Reshaping a nanobody against an SRPBCC family protein

The target is an SRPBCC family protein from Streptosporangiales, possibly a single domain of it. The site is a helical surface bordered by loops, mixing small and aromatic hydrophobic side chains with charged ones.

Target sequence: MFMFMPRSLFRLAVGAAAGYLLAVRPWHLRWGADDREVHADMPGDDLVAQPQYQATRAITVEAPPAAVWAWLVQLGGGYQPDSPPRPATSGHEEPPAQEPQDLKVGDTMRGGPGFVVEQIEPPQTLVMAVRGEDATTTCSVSLRGTEDGRTRMIFRVRIRAQPGVRGTTYLAMQDVGDFLTVRRQMLTIKERAESAR

Starting nanobody: QVQLQESGGGLVQPGGSLRLSCAASGFTFSNYFMSWVRQAPGEGREWVSTITSKGGSTYYADSVEGRFTIARDNVKNTLYLLMDSLKSDDTAVYYCARMDVNSNDPGFDYWGQGTQVTVSS

Nothing here is measured: all structures and binding outcomes are computed predictions. Numbering runs sequentially along each chain, without an antibody scheme. Each round alters the parent sequence, meaning the best design so far, and substitutions carry forward only where stated.

Round 1. What does K54L/G56L do in CDR2?

Result: The variant scores far below the starting nanobody and has no reliable docking position. Binder Lys54 and Gly56 only graze target Gln101 and Asp102, a polar edge that may suit bulky leucines poorly.

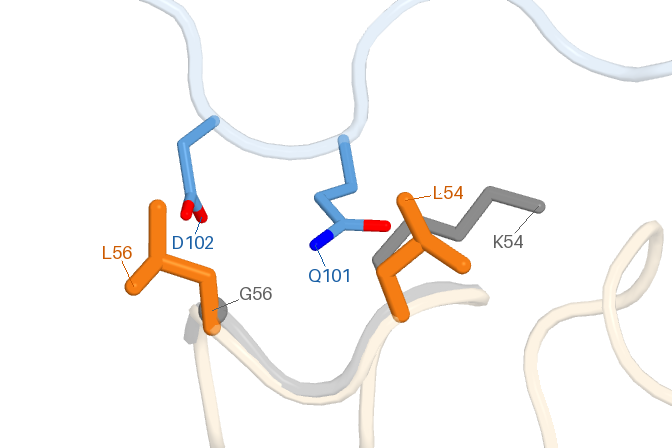
K54L/G56L overlaid on the parent's pose, with old side chains gray, new ones orange, and target Gln101 and Asp102 blue. In every panel, a dashed line is a polar contact in that particular model; a bond that most other predictions lack is treated as absent in the text.

Round 2. How does S57R/M99F/P106G fare?

Result: It is predicted to bind much worse, and its placement is uncertain. In the parent, Ser57 hydrogen-bonds to target Asp102, Met99 rests against target Ala70 and Trp71, and Pro106 makes no lasting contact. A rigid ring may fit badly where flexible methionine lies.

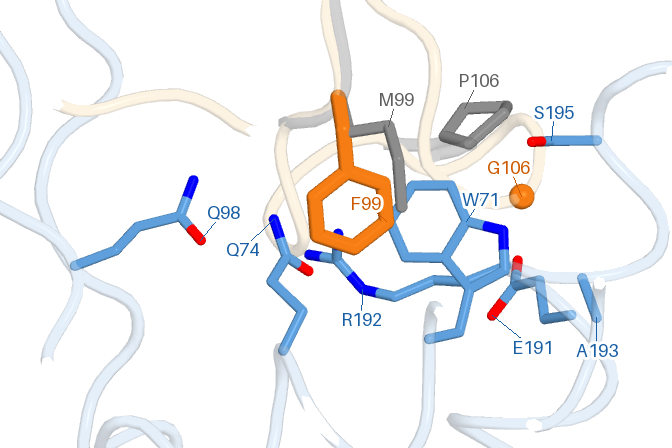
M99F/P106G overlaid near target Trp71, Gln74, Arg192 and Ser195.

Round 3. What follows from T28N/N31M/D100Y?

Result: The design underperforms badly in silico, with no dependable pose. The original CDR1 residues only skim the target loop around Glu94, while binder Asp100 makes a backbone hydrogen bond to target Arg192. Tyrosine might disturb that stretch of CDR3.

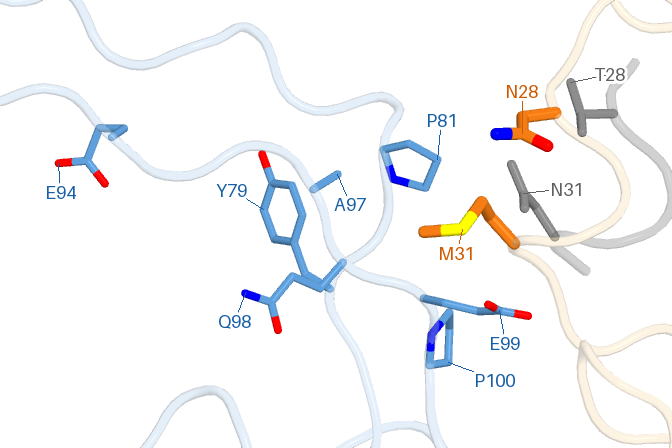
T28N/N31M near target Glu94, Ala97 and Gln98.

Round 4. What happens with P106G/F108Y in CDR3?

Result: This pair scores far above the parent sequence and is carried forward. Unlike the proline, Gly106 brushes target Arg192 and Ser195, while Tyr108 preserves the packing against target Trp71 and Ala196. The nanobody shifts, and its Val101 gains contact with target Leu75 and backbone hydrogen bonds to target Gln74 and Arg192. Binder Asp100 and Asn102 give up their bonds to that arginine, and binder Ser103 stops packing against target Tyr79. Glycine's flexibility may let the loop resettle, but neither substitution is tested alone.

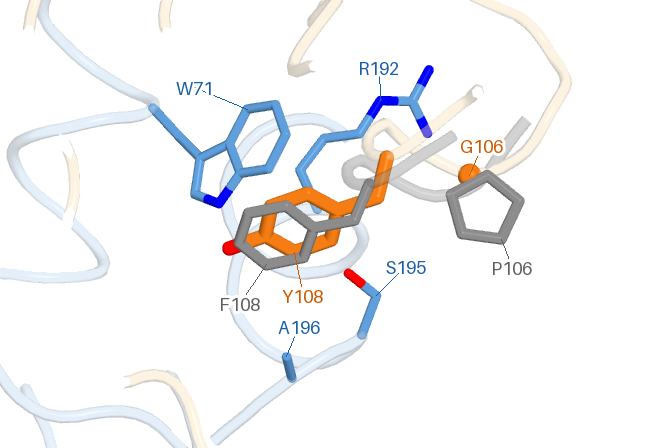
P106G/F108Y with target Trp71, Arg192, Ser195 and Ala196.

Round 5. How does S103R/Y108F compare?

Result: Predicted binding is much worse. Arg103 keeps serine's backbone bond to target Arg192, and Phe108 still meets target Trp71 and Ala196. However, the pose moves, separating binder Met99 from target Ala70 and breaking the bond from binder Val101 to target Gln74.

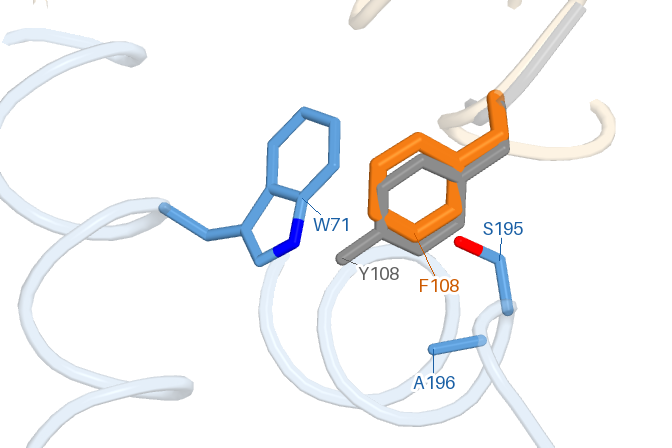
Y108F in the variant's pose, beside target Trp71, Ser195 and Ala196.

Round 6. What is the effect of T52A/Y59F/D100E?

Result: It scores far below the parent, without a credible pose. The parent's Thr52 and Tyr59, both in CDR2, hydrogen-bond to target Asp102 and Trp69 respectively. Removing their hydroxyls is a plausible cause, though lengthening binder Asp100 may contribute.

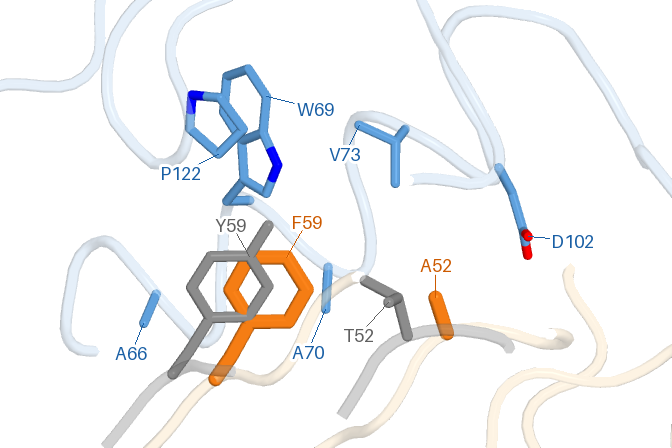
T52A/Y59F near target Trp69, Ala70 and Asp102.

Round 7. Where does Y32N/G55I lead?

Result: The variant greatly underperforms in silico and cannot be placed reliably. Asparagine removes a CDR1 ring that lies against target Tyr79, and isoleucine adds bulk near target Asp102. Either could unsettle the fit.

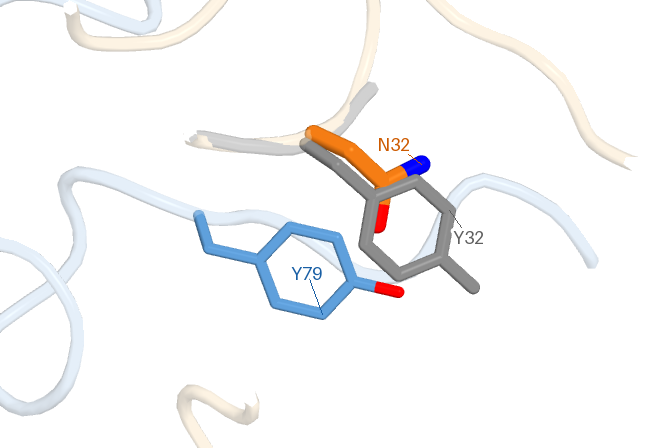
Y32N overlaid beside target Tyr79.

Round 8. What comes of G55E/S103Q?

Result: It is predicted to bind worse. Gln103 retains the backbone bond to target Arg192 and reaches target Pro81. Glu55 loses glycine's light contact with target Asp102, and as the pose shifts, binder Thr52 and Gly56 lose their bonds to that aspartate. Repulsion between the acids is a possible reason.

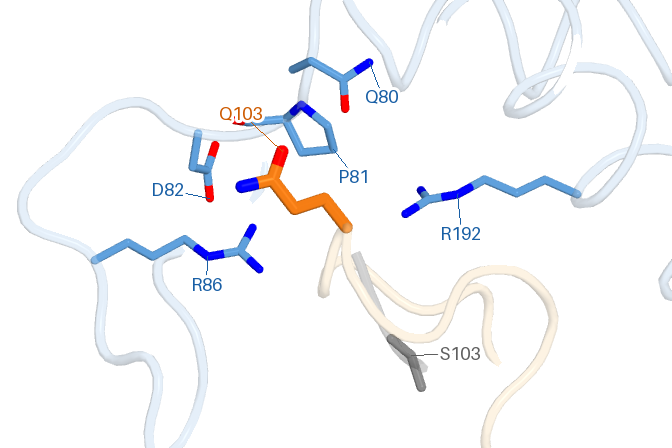
S103Q in the variant's pose, near target Pro81 and Arg192.

Round 9. How does G56Q/Y59F/S103Y perform?

Result: It scores below the parent. Gln56 lies against target Asp102 without glycine's backbone bond, although binder Ser57 gains one. Phe59 keeps its packing but cannot hydrogen-bond to target Trp69, and Tyr103 loses the bond to target Arg192. Packing seems an incomplete replacement for these polar links.

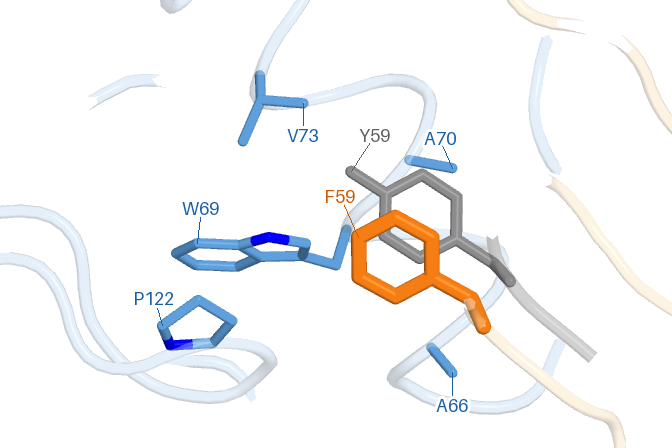
Y59F beside target Trp69 and Ala70.

Round 10. What does G55A/M99I/Y108F do?

Result: The design is predicted to bind far worse, and no trustworthy pose emerges. The parent's Met99 and Tyr108 both press against target Trp71, so introducing a branched side chain and removing a hydroxyl may disrupt that patch. Ala55 could also contribute.

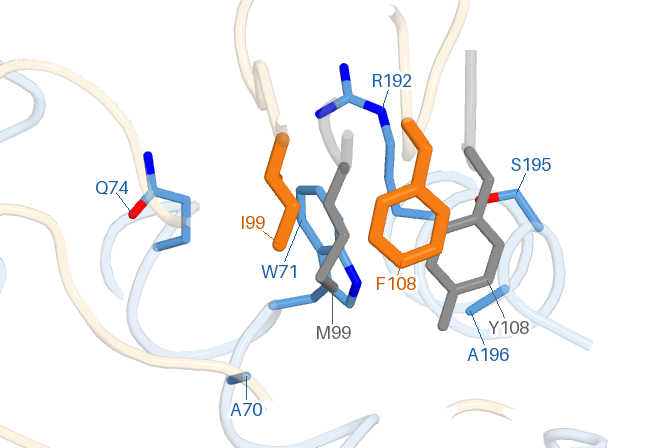
M99I/Y108F around target Ala70, Trp71 and Ala196.

Round 11. What about S103Y/G106Q?

Result: It scores about level with the parent. Tyr103 keeps the backbone bond to target Arg192 and adds packing and a hydrogen bond with target Arg184, while Gln106 grazes target Ser195. The shifted pose adds bonds from binder Thr28 and Arg45 but costs binder Val101 its backbone bonds, so gains and losses may cancel.

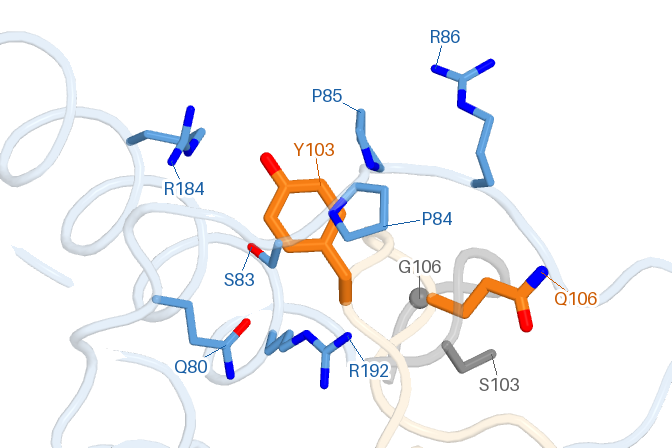
S103Y/G106Q in the variant's pose, near target Arg184 and Arg192.

Round 12. How does S57N/N104E fare?

Result: Predicted binding is essentially unchanged. Asn57, like serine, only skims target Asp102, and Glu104 loses a faint contact with target Arg192. Neither position appears to contribute much in this parent.

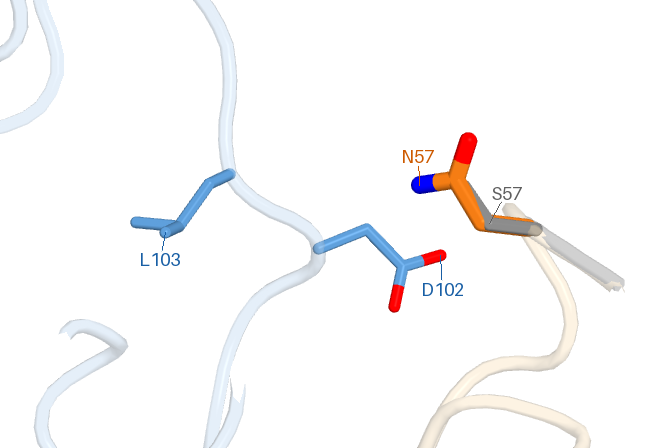
S57N near target Asp102 and Leu103.

Round 13. What happens with S57R/N104K/Y108F?

Result: It underperforms by a wide margin in silico. Arg57 gains packing and a backbone bond with target Asp102, but binder Gly56 loses its own bond there, and binder Phe33 leaves target Val73. Lys104 finds no stable partner. Phe108 keeps the ring's packing, so local contacts do not reveal whether the missing hydroxyl matters.

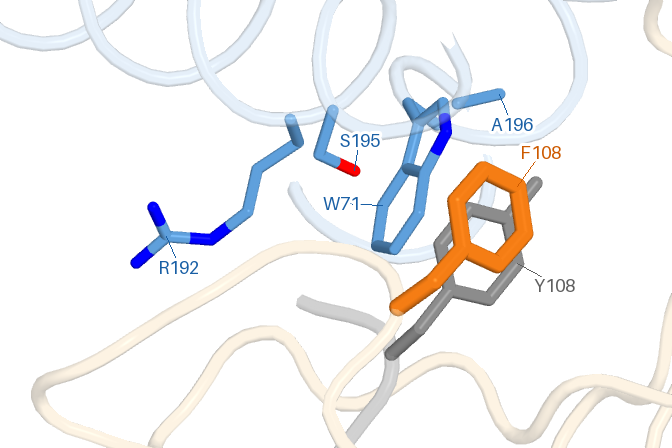
Y108F with target Trp71, Ser195 and Ala196.

Round 14. What follows from T52S/M99F?

Result: The pair scores far below the parent, leaving the pose unresolved. Serine keeps a hydroxyl but lacks threonine's methyl, which may help it sit against target Asp102. Phenylalanine may again crowd target Ala70 and Trp71.

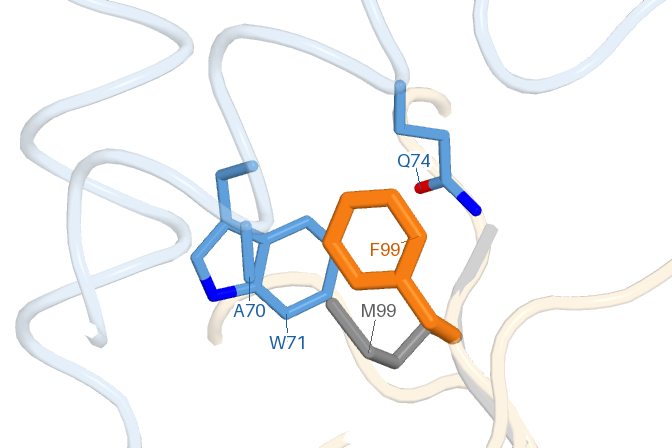
M99F overlaid near target Ala70, Trp71 and Gln74.

Round 15. How does N31H/G55H/N102L compare?

Result: It roughly matches the parent in silico. His31 trades a slight contact with target Tyr79 for packing against target Glu99, while binder His55 and Leu102 remain peripheral. The gain may be offset because binder Gly56 loses its bond to target Asp102 and binder Tyr59 leaves target Ala70.

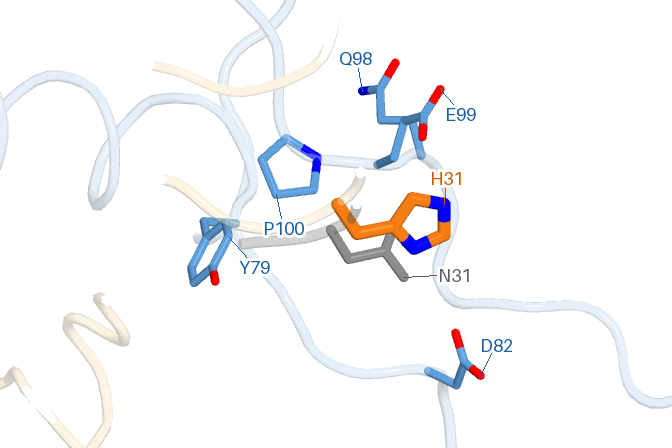
N31H near target Tyr79 and Glu99.

Round 16. What is the effect of N31D/N102D?

Result: The variant is predicted to bind worse. Both positions lose light contact with target Tyr79, and binder Val101 loses its bond to target Gln74. That bond also disappears harmlessly in round 11, so the contacts offer no clear explanation.

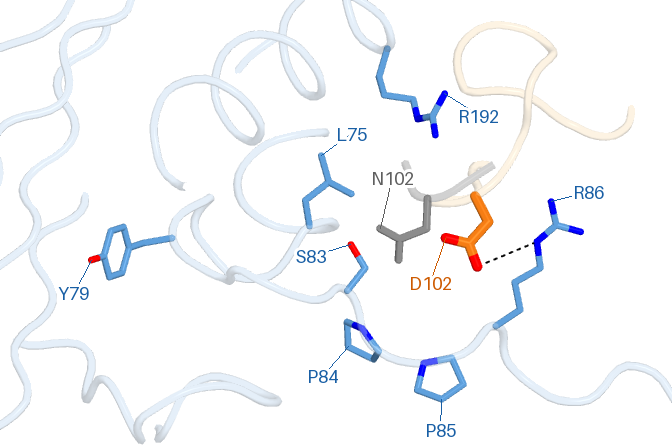
Binder N102D near target Tyr79 and Arg192.

Round 17. Where does N31R/V101L/N104D lead?

Result: It outperforms the parent sequence in silico and takes its place. Arg31 and Asp104 replace glancing contacts with packing against target Ala97 and Pro85 respectively. Leu101 exchanges target Trp71 for Tyr79, still lies against target Gln74 and Leu75, and keeps its backbone bond to target Arg192, though not to Gln74. Binder Phe33 gains contact with target Gln101, as does binder Asn102 with target Tyr79. Broader coverage of the target's loops may explain the improvement, which belongs to the combination.

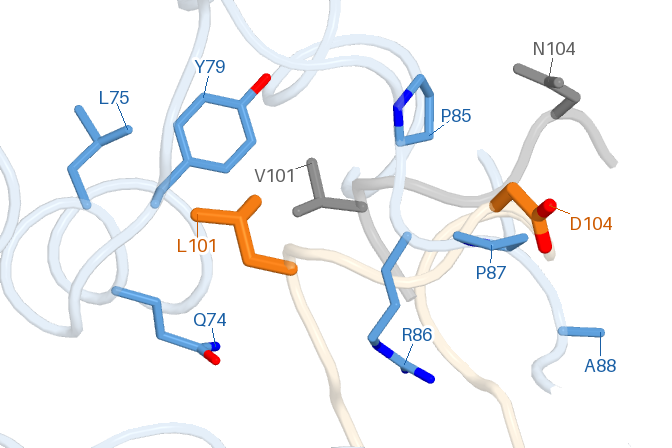
V101L/N104D with target Gln74, Leu75, Tyr79 and Pro85.

Round 18. What comes of S57T/D100I/S103W?

Result: It scores far below the parent and lacks a convincing pose. Binder Asp100 now forms a salt bridge with target Arg86, which isoleucine cannot reproduce. Tryptophan might also crowd the spot where binder Ser103 bonds to target Arg192.

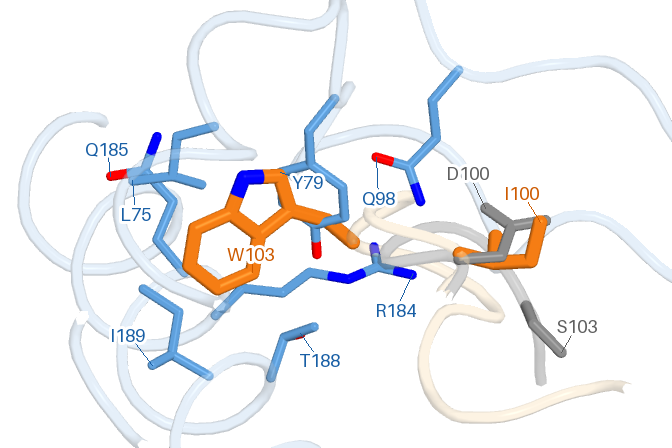
D100I/S103W overlaid near target Leu75, Tyr79, Arg184 and Thr188.

The best design overall comes from round 17. It carries N31R/V101L/N104D/P106G/F108Y and is predicted to bind far better than the starting nanobody, with a confidently modelled interface.

Final sequence: QVQLQESGGGLVQPGGSLRLSCAASGFTFSRYFMSWVRQAPGEGREWVSTITSKGGSTYYADSVEGRFTIARDNVKNTLYLLMDSLKSDDTAVYYCARMDLNSDDGGYDYWGQGTQVTVSS

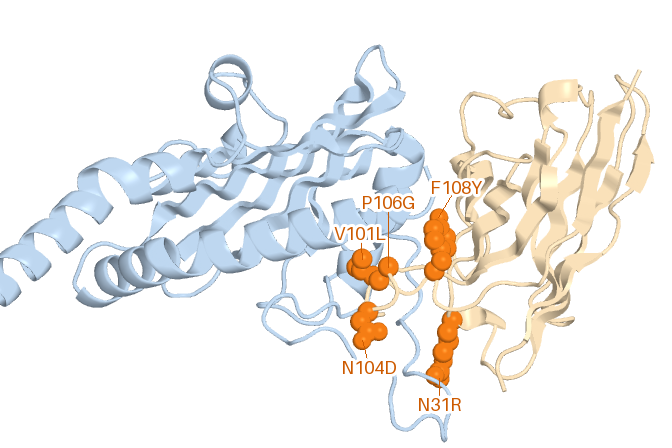
The final complex, with the target pale blue, the binder pale orange and the substituted side chains as orange spheres.

Against the target's helices, the predictions favor hydrophobic packing from binder Phe33, framework Val37 and Trp47, a flexible Met99, and tyrosines at 59 and 108. Along the loops, they favor binder Thr52 and Gly56 hydrogen-bonding to target Asp102, and binder Asp100 pairing with target Arg86. The favored CDR3 offers an aliphatic side chain at 101 to target Leu75 and Tyr79, with backbone bonds from 101 and 103 to target Arg192 and from Gly106 to target Ser195. Binder positions 31, 57 and 104 tolerate some variation.

The predictions discourage rings or branching at binder position 99, replacing Thr52 or Asp100, adding bulk at 56, and removing the hydroxyl at 59 or 108. Each of these is tested only alongside other substitutions, so the advice rests on recurring patterns rather than isolated effects.